# Designing a minibinder against superoxide dismutase

Superoxide dismutase is an enzyme that converts superoxide into oxygen and hydrogen peroxide. The site on it is largely helical, with neighbouring loops and a little strand.

Target sequence: MSEKTIEELLIEHQDNPAVRNNGGGFWNHCLFWDTLASKPTTPSNELLSTINDTFGSLDGLKDEIKSSALKRFGSGWAWLCVSSGSLSVCSTPNQDNPLMTGDGIPILGVDVWEHAYYKKFGPARGDYIDSWWNVINWEKVSEIFDKSNF

Starting binder, 94 residues: EFPFSYISEQQLEIIIALKKISDDDDEFSREEVKELIKEWKKLFNKRIKFIIDQDDDDMDEEERPLKRQLLKRMKKWFEKQAAKFASLLKELDQ

The two are predicted to dock like this:
Amino acid sequence: MSEKTIEELLIEHQDNPAVRNNGGGFWNHCLFWDTLASKPTTPSNELLSTINDTFGSLDGLKDEIKSSALKRFGSGWAWLCVSSGSLSVCSTPNQDNPLMTGDGIPILGVDVWEHAYYKKFGPARGDYIDSWWNVINWEKVSEIFDKSNF
Amino acid sequence: EFPFSYISEQQLEIIIALKKISDDDDEFSREEVKELIKEWKKLFNKRIKFIIDQDDDDMDEEERPLKRQLLKRMKKWFEKQAAKFASLLKELDQ
């Protein structure tokens, strides 16, 4: 008998707050770390073409995610997802993610929980998001996109 | 107890600091970034271990299989990150 994955448990038990918080929290933060890079990366041609078709440009995508993140009342995440061969932007509360809600497979996400940076910050949520854009592992995002987009 | 969200801020801070050092920006010392990486590893592991170490009597039947998967995935995930962590620390040492 196969052991269920965290992803399967999140989908099957999405009405359970402990499963969402603990499983979702782990899953979300692994993706967040895996999609950060200290060295410059660029989207694959396939991902960039799809971004352009959907959002007009990479800057258009950035504006859409930033808008979604700023509109999120309270704690949560803003996401870029693949669904039915298309890209979309959405947000989820707390440690929920689009995989468990059926809204798509997340390929990139930004954590917008309402906590102070561990240093005392001047920066607003918007400045945090702007800084985040400079350190995206687009190579990893493209890899996830390729695996999810058939 | 501290929620997962504190970890995200640490994750981003490490990567921004590494980028600034790579760009010859002196805002962060190499030793400060080494400590950030070590602290991040400790906090992430502590958060997951806190979940894993909870008494089974405090868990519902859906949460118990999650605990088993968290233990398995955390162990496997950190094993996969070991080379990445070693490479990051080596870059800081030159």
């Amino acid at each position: 008998m196969s052991e269920k994955t965290i992803e399967e448990l999140l989908i099957e038990h999405q009405d359970n707050p402990a499963v969402r918080n603990n499983g979702g929290g782990f899953w979300n933060h692994c993706l967040f770390w895996d999609t950060l890079a200290s060295k410059p990366t660029t989207p694959s041609n396939e991902l960039l073409s799809t971004i352009n078709d959907t959002f007009g440009s990479l800057d258009g995508l950035k504006d859409e995610i930033k808008s979604s993140a700023l509109k999120r009342f309270g704690s949560g995440w803003a996401w870029l997802c693949v669904s039915s061969g298309s890209l979309s932007v959405c947000s989820t509360p707390n440690q929920d993610n689009p995989l468990m809600t059926g809204d798509g497979i997340p390929i990139l996400g930004v954590d917008v929980w309402e906590h102070a940076y561990y240093k005392k910050f001047g920066p607003a949520r918007g400045d945090y998001i702007d800084s985040w854009w400079n350190v995206i592992n687009w190579e990893k995002v493209s890899e996830i996109f390729d695996k999810s987009n058939f | 107890e501290f929620p997962f969200s504190y970890i995200s801020e640490q994750q981003l801070e490490i990567i921004i600091a590494l980028k600034k050092i790579s760009d010859d920006d002196d805002e962060f010392s190499r030793e400060e970034v080494k400590e950030l990486i070590k602290e991040w590893k400790k906090l992430f592991n502590k958060r997951i271990k806190f979940i894993i170490d909870q008494d089974d009597d405090d868990m519902d039947e859906e949460e118990r299989p999650l605990k088993r998967q968290l233990l398995k995935r955390m162990k496997k995930w950190f094993e996969k990150q070991a080379a990445k962590f070693a490479s990051l620390l080596k870059e800081l040492d030159q």

The binder meets this site mainly through its first and third helices. Each mutant carries substitutions made in the best design so far and is compared with it. All structures and effects here are model predictions, untested by experiment.

## I14Q

Problem: Binder I14, in helix 1, rests against target W33. Does I14Q improve predicted complementarity?

Solution: No, predicted binding worsens greatly. No reliable pose emerges, so new contacts cannot be described. A polar amide probably replaces a hydrocarbon poorly beside tryptophan.

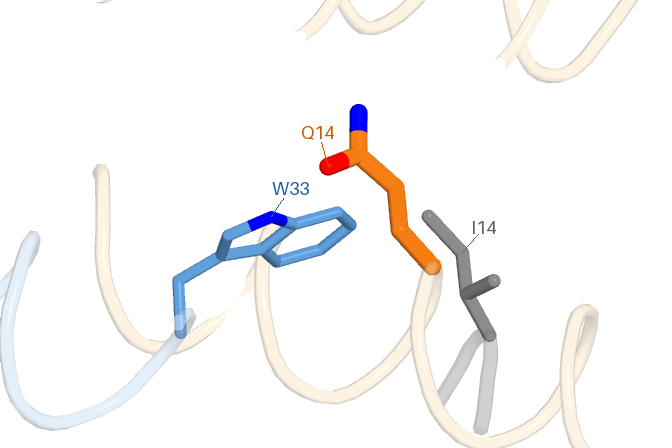
I14Q beside target W33, with the old side chain gray, the new one orange and target residues blue. Throughout, dashed lines are the polar contacts of just the one model drawn; a bond that most other predictions lack is treated as absent in the text.

## F4W and R73L

Problem: Binder F4, in helix 1, touches target N22, G25, F26 and H29; R73, in helix 3, touches target I6. Do F4W and R73L leave predicted binding intact?

Solution: Yes, and they improve it, so both carry forward. W4 trades target N22 for Q95 and keeps its backbone hydrogen bond to H29, while L73 still meets I6. A broader ring and a nonpolar partner for isoleucine are both plausible gains, but we cannot separate them.

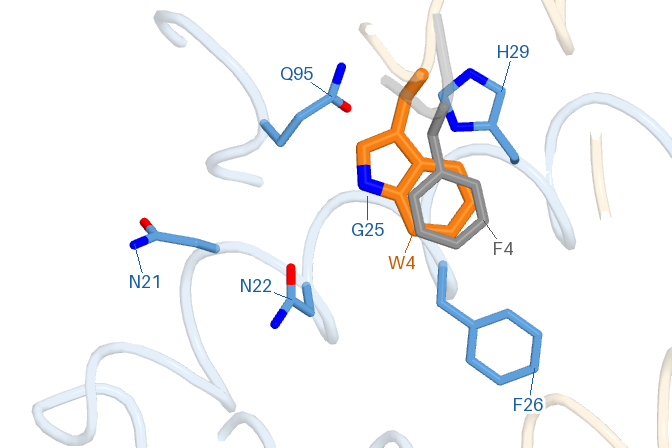
F4W with target N22, G25, F26, H29 and Q95.

## S5D and S22R

Problem: In helix 1, binder S5 contacts target W113, H115 and A116, and S22 grazes target K39. If I introduce S5D and S22R, does predicted binding go down?

Solution: No, it holds steady. D5 hydrogen-bonds to target H115 but loses A116, and R22 hydrogen-bonds to target S38. These bonds may merely replace bonds to water. Neither substitution is kept.

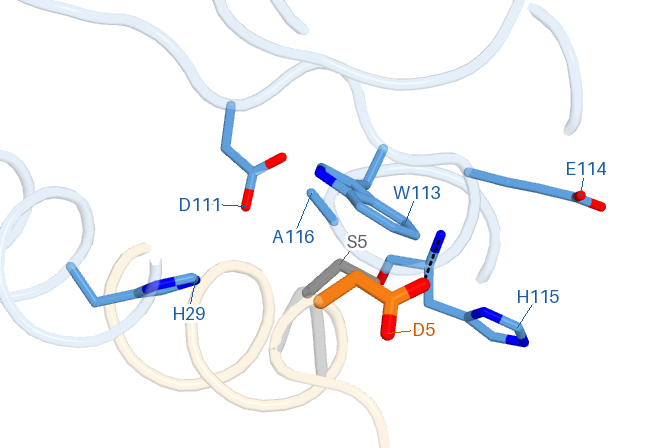
S5D with target W113, H115 and A116.

## I7L

Problem: Binder I7, in helix 1, lies against target H29. What happens to predicted binding with I7L?

Solution: Nothing really, and I7 stays. Leucine only brushes target H29, suggesting that a close fit here matters little.

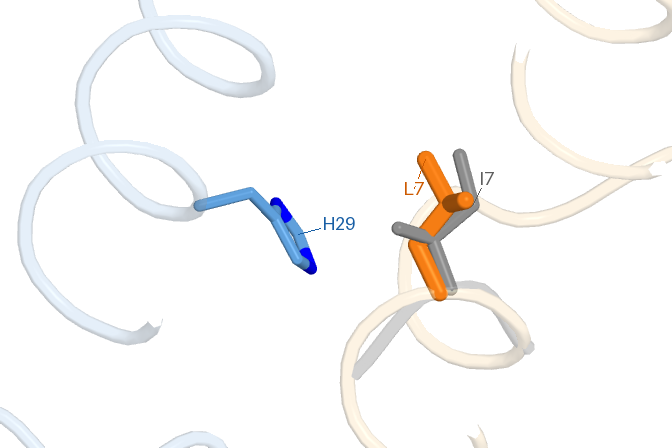
I7L beside target H29.

## W4L

Problem: Binder W4 covers target G25, F26, H29 and Q95. Does W4L favour or disfavour binding in the model?

Solution: It strongly disfavours it. Of those partners leucine keeps only H29, and the pose shifts. Hydrophobicity alone seems insufficient without a broad ring.

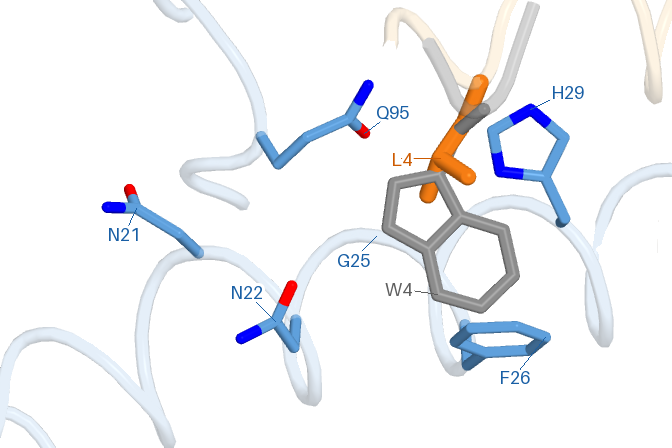
W4L with target G25, F26, H29 and Q95.

## S5A

Problem: Binder S5 sits against target W113, H115 and A116. Is the S5A mutant predicted to bind more weakly or more strongly?

Solution: Neither, so S5 stays. Alanine keeps all these contacts, suggesting that the hydroxyl is dispensable.

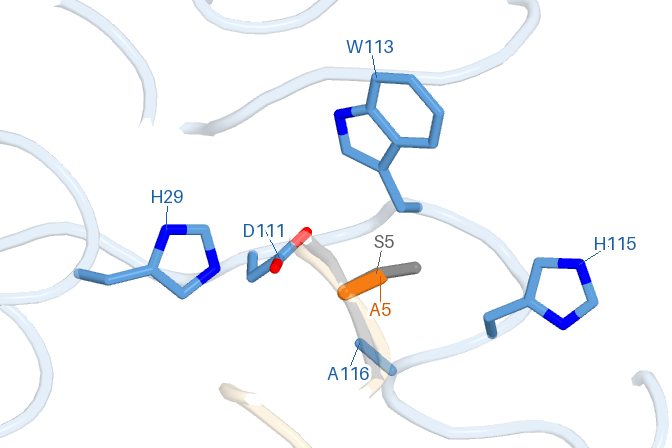
S5A with target W113, H115 and A116.

## E63T and L66Q

Problem: In helix 3, binder E63 touches target N16, and L66 touches target H13, N16 and V19. Do E63T and L66Q improve complementarity?

Solution: No, predicted binding is about the same, and neither is kept. Both new residues hydrogen-bond to target N16, and Q66 also bonds to H13. The cost of shedding water may cancel the gain.

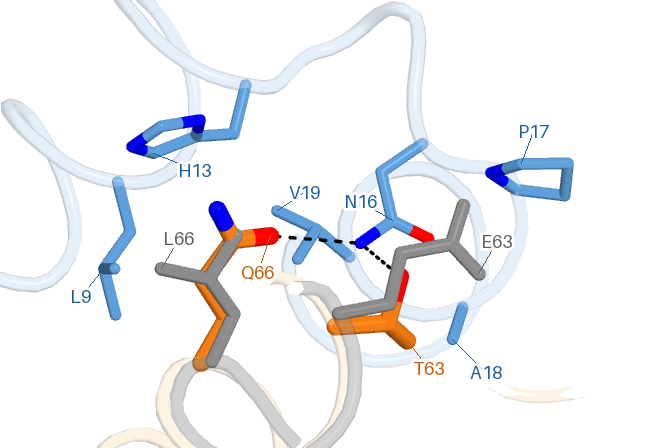
E63T and L66Q with target H13, N16 and V19.

## M74F

Problem: Binder M74, in helix 3, leans on target F26. Does M74F leave predicted binding intact?

Solution: No, it impairs it. F74 keeps target F26 and adds N22, but binder P3 and Y6 lose contacts with target H115. A rigid ring may fit less easily than flexible methionine, disturbing the interface elsewhere.

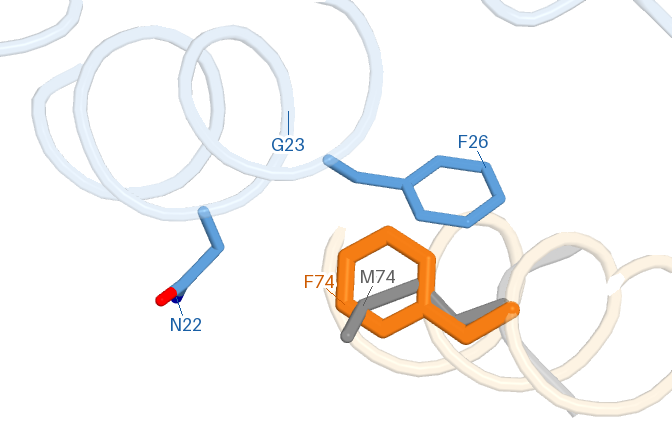
M74F with target N22, G23 and F26.

## Q81F and F85I

Problem: In helix 3, binder Q81 hydrogen-bonds to target W33, and F85 packs against that same tryptophan. If I introduce Q81F and F85I, does predicted binding go down?

Solution: Yes, it drops. Neither replacement holds a stable target contact. The lost hydrogen bond, the lost aromatic packing or both could be responsible.

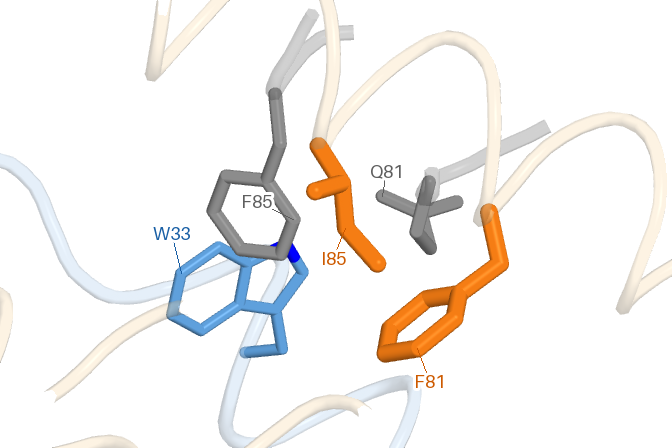
Q81F and F85I near target W33.

## I15A and Q69M

Problem: Binder I15, in helix 1, contacts target W33, L36, A37, S38 and V135. Q69, in helix 3, skims target K4 and L9. What happens to predicted binding with I15A and Q69M?

Solution: It is roughly unchanged, and neither is kept. A15 retains only target L36 and V135, while M69 settles against M1, K4 and L9. A gain may offset a loss, or both may matter little.

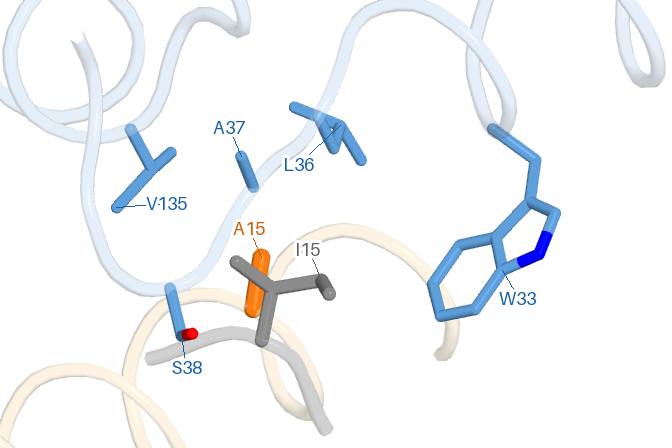
I15A with target W33, L36, A37, S38 and V135.

## W4V and I15W

Problem: Binder W4 spans target G25, F26, H29 and Q95, and I15 sits between target W33 and V135. Do W4V and I15W favour or disfavour predicted binding?

Solution: They disfavour it. V4 loses target F26 and Q95, and W15 loses V135. Given W4L, the missing ring is a likely cause, though the effect of I15W is not isolated.

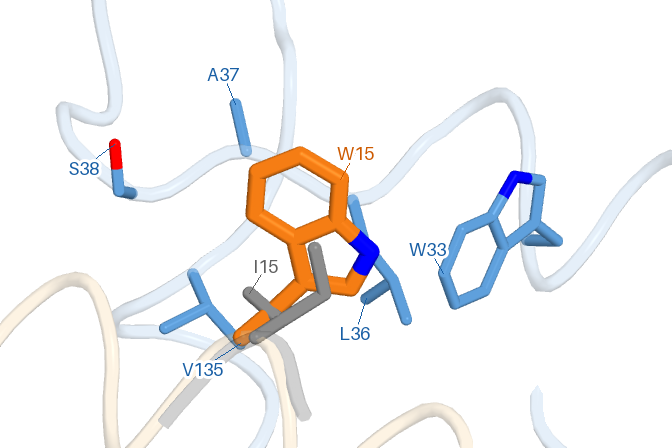
I15W with target W33, L36, A37, S38 and V135.

## W77R

Problem: Binder W77, in helix 3, contacts target F26, C30 and W33. Weaker or stronger in the model: the binder with W77R?

Solution: Neither, so W77 stays. Arginine gives up target C30 and W33, but keeps F26, reaches I6 and forms a salt bridge with E7. Its long chain and charge may compensate for the ring.

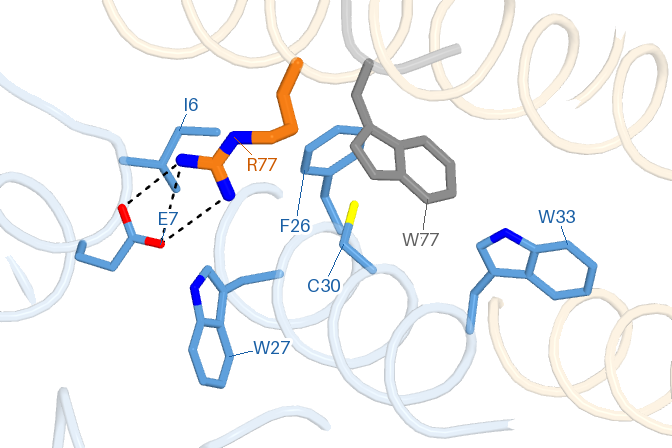
W77R with target I6, E7, F26, C30 and W33.

## L66M

Problem: Binder L66 rests on target H13, N16 and V19. Does L66M improve complementarity?

Solution: No, predicted binding barely moves, and L66 stays. Methionine meets the same partners. Together with the glutamine mutant, this suggests a permissive position.

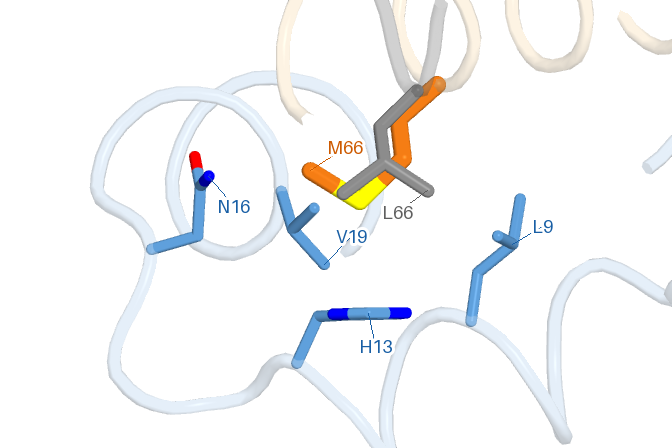
L66M with target L9, H13, N16 and V19.

## L12T

Problem: Binder L12, in helix 1, packs against target L36 and Y128. Does L12T leave predicted binding intact?

Solution: No, it impairs it severely. The pose shifts, and T12 touches target F121 and Y128 and hydrogen-bonds to the A116 backbone. Binder W4 loses its bond to target H29. Threonine is probably too short and polar to seat the helix as leucine does.

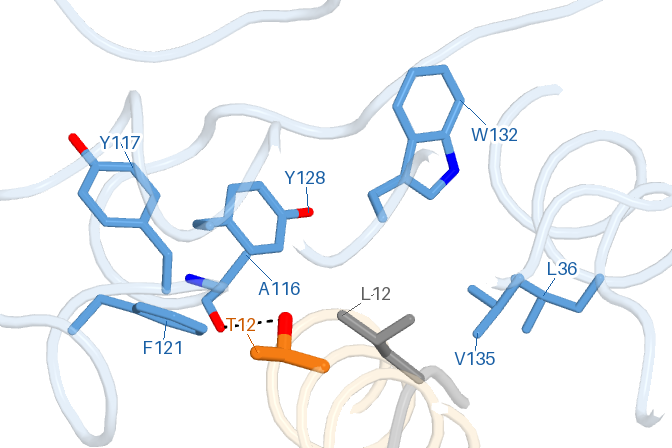
L12T with target L36, A116, F121 and Y128.

## L70V

Problem: Binder L70, in helix 3, contacts target L9, N22 and G23. If I introduce L70V, does predicted binding go down?

Solution: No, it goes up, and L70V carries forward. Valine keeps target N22 and G23 and exchanges L9 for V19. A shorter side chain may nest better against the target helix, although the contacts alone do not establish why.

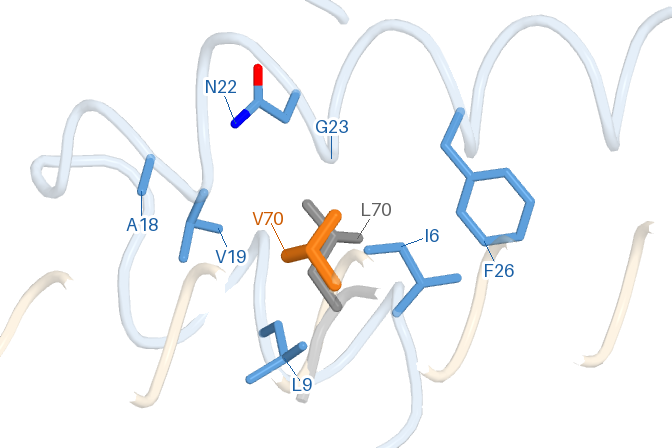
L70V with target L9, V19, N22 and G23.

## S5N and S22R

Problem: Binder S5 now hydrogen-bonds to target D111 and touches W113, while S22 grazes target K39. What happens to predicted binding with S5N and S22R?

Solution: Very little, and neither is kept. N5 retains target W113 but loses the D111 bond, and R22 again bonds to target S38. These polar contacts seem to count for little overall.

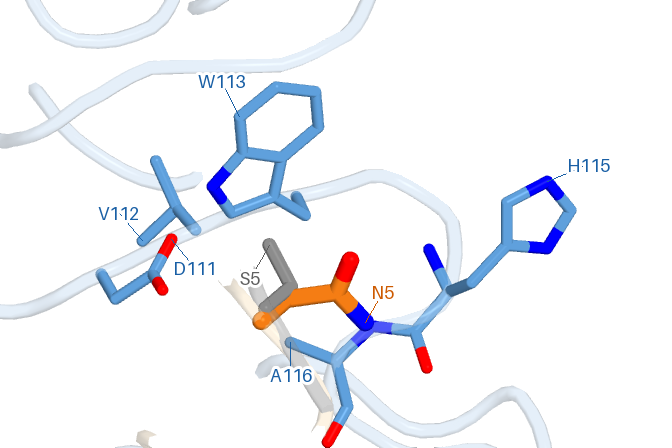
S5N with target D111, W113 and H115.

## What this target wants

The best design carries F4W, R73L and L70V. It has a confidently modelled interface and is predicted to bind far better than the starting binder.

Final sequence: EFPWSYISEQQLEIIIALKKISDDDDEFSREEVKELIKEWKKLFNKRIKFIIDQDDDDMDEEERPLKRQVLKLMKKWFEKQAAKFASLLKELDQ

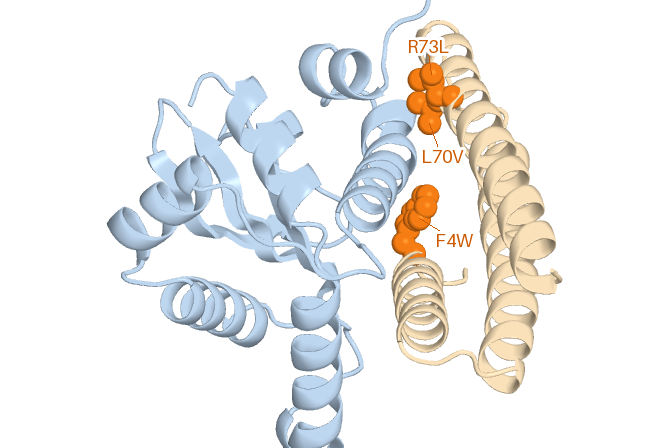
The final complex, target pale blue and binder pale orange, with side chains that differ from the start as orange spheres.

In binder helix 1, the predictions favour a large aromatic at position 4 over target G25, F26 and H29, leucine at 12 against target Y128, and isoleucine at 14 against target W33. In helix 3, they favour compact valine at 70 and flexible methionine at 74, with Q81 and F85 kept together beside target W33. Leucine at 73 was favoured in combination with W4.

Binder positions 5, 7, 22, 63, 66 and 77 tolerate the substitutions tried, and extra hydrogen bonds there bring no clear predicted gain. The predictions argue against smaller aliphatic residues at 4, polar ones at 12 or 14, and phenylalanine at 74.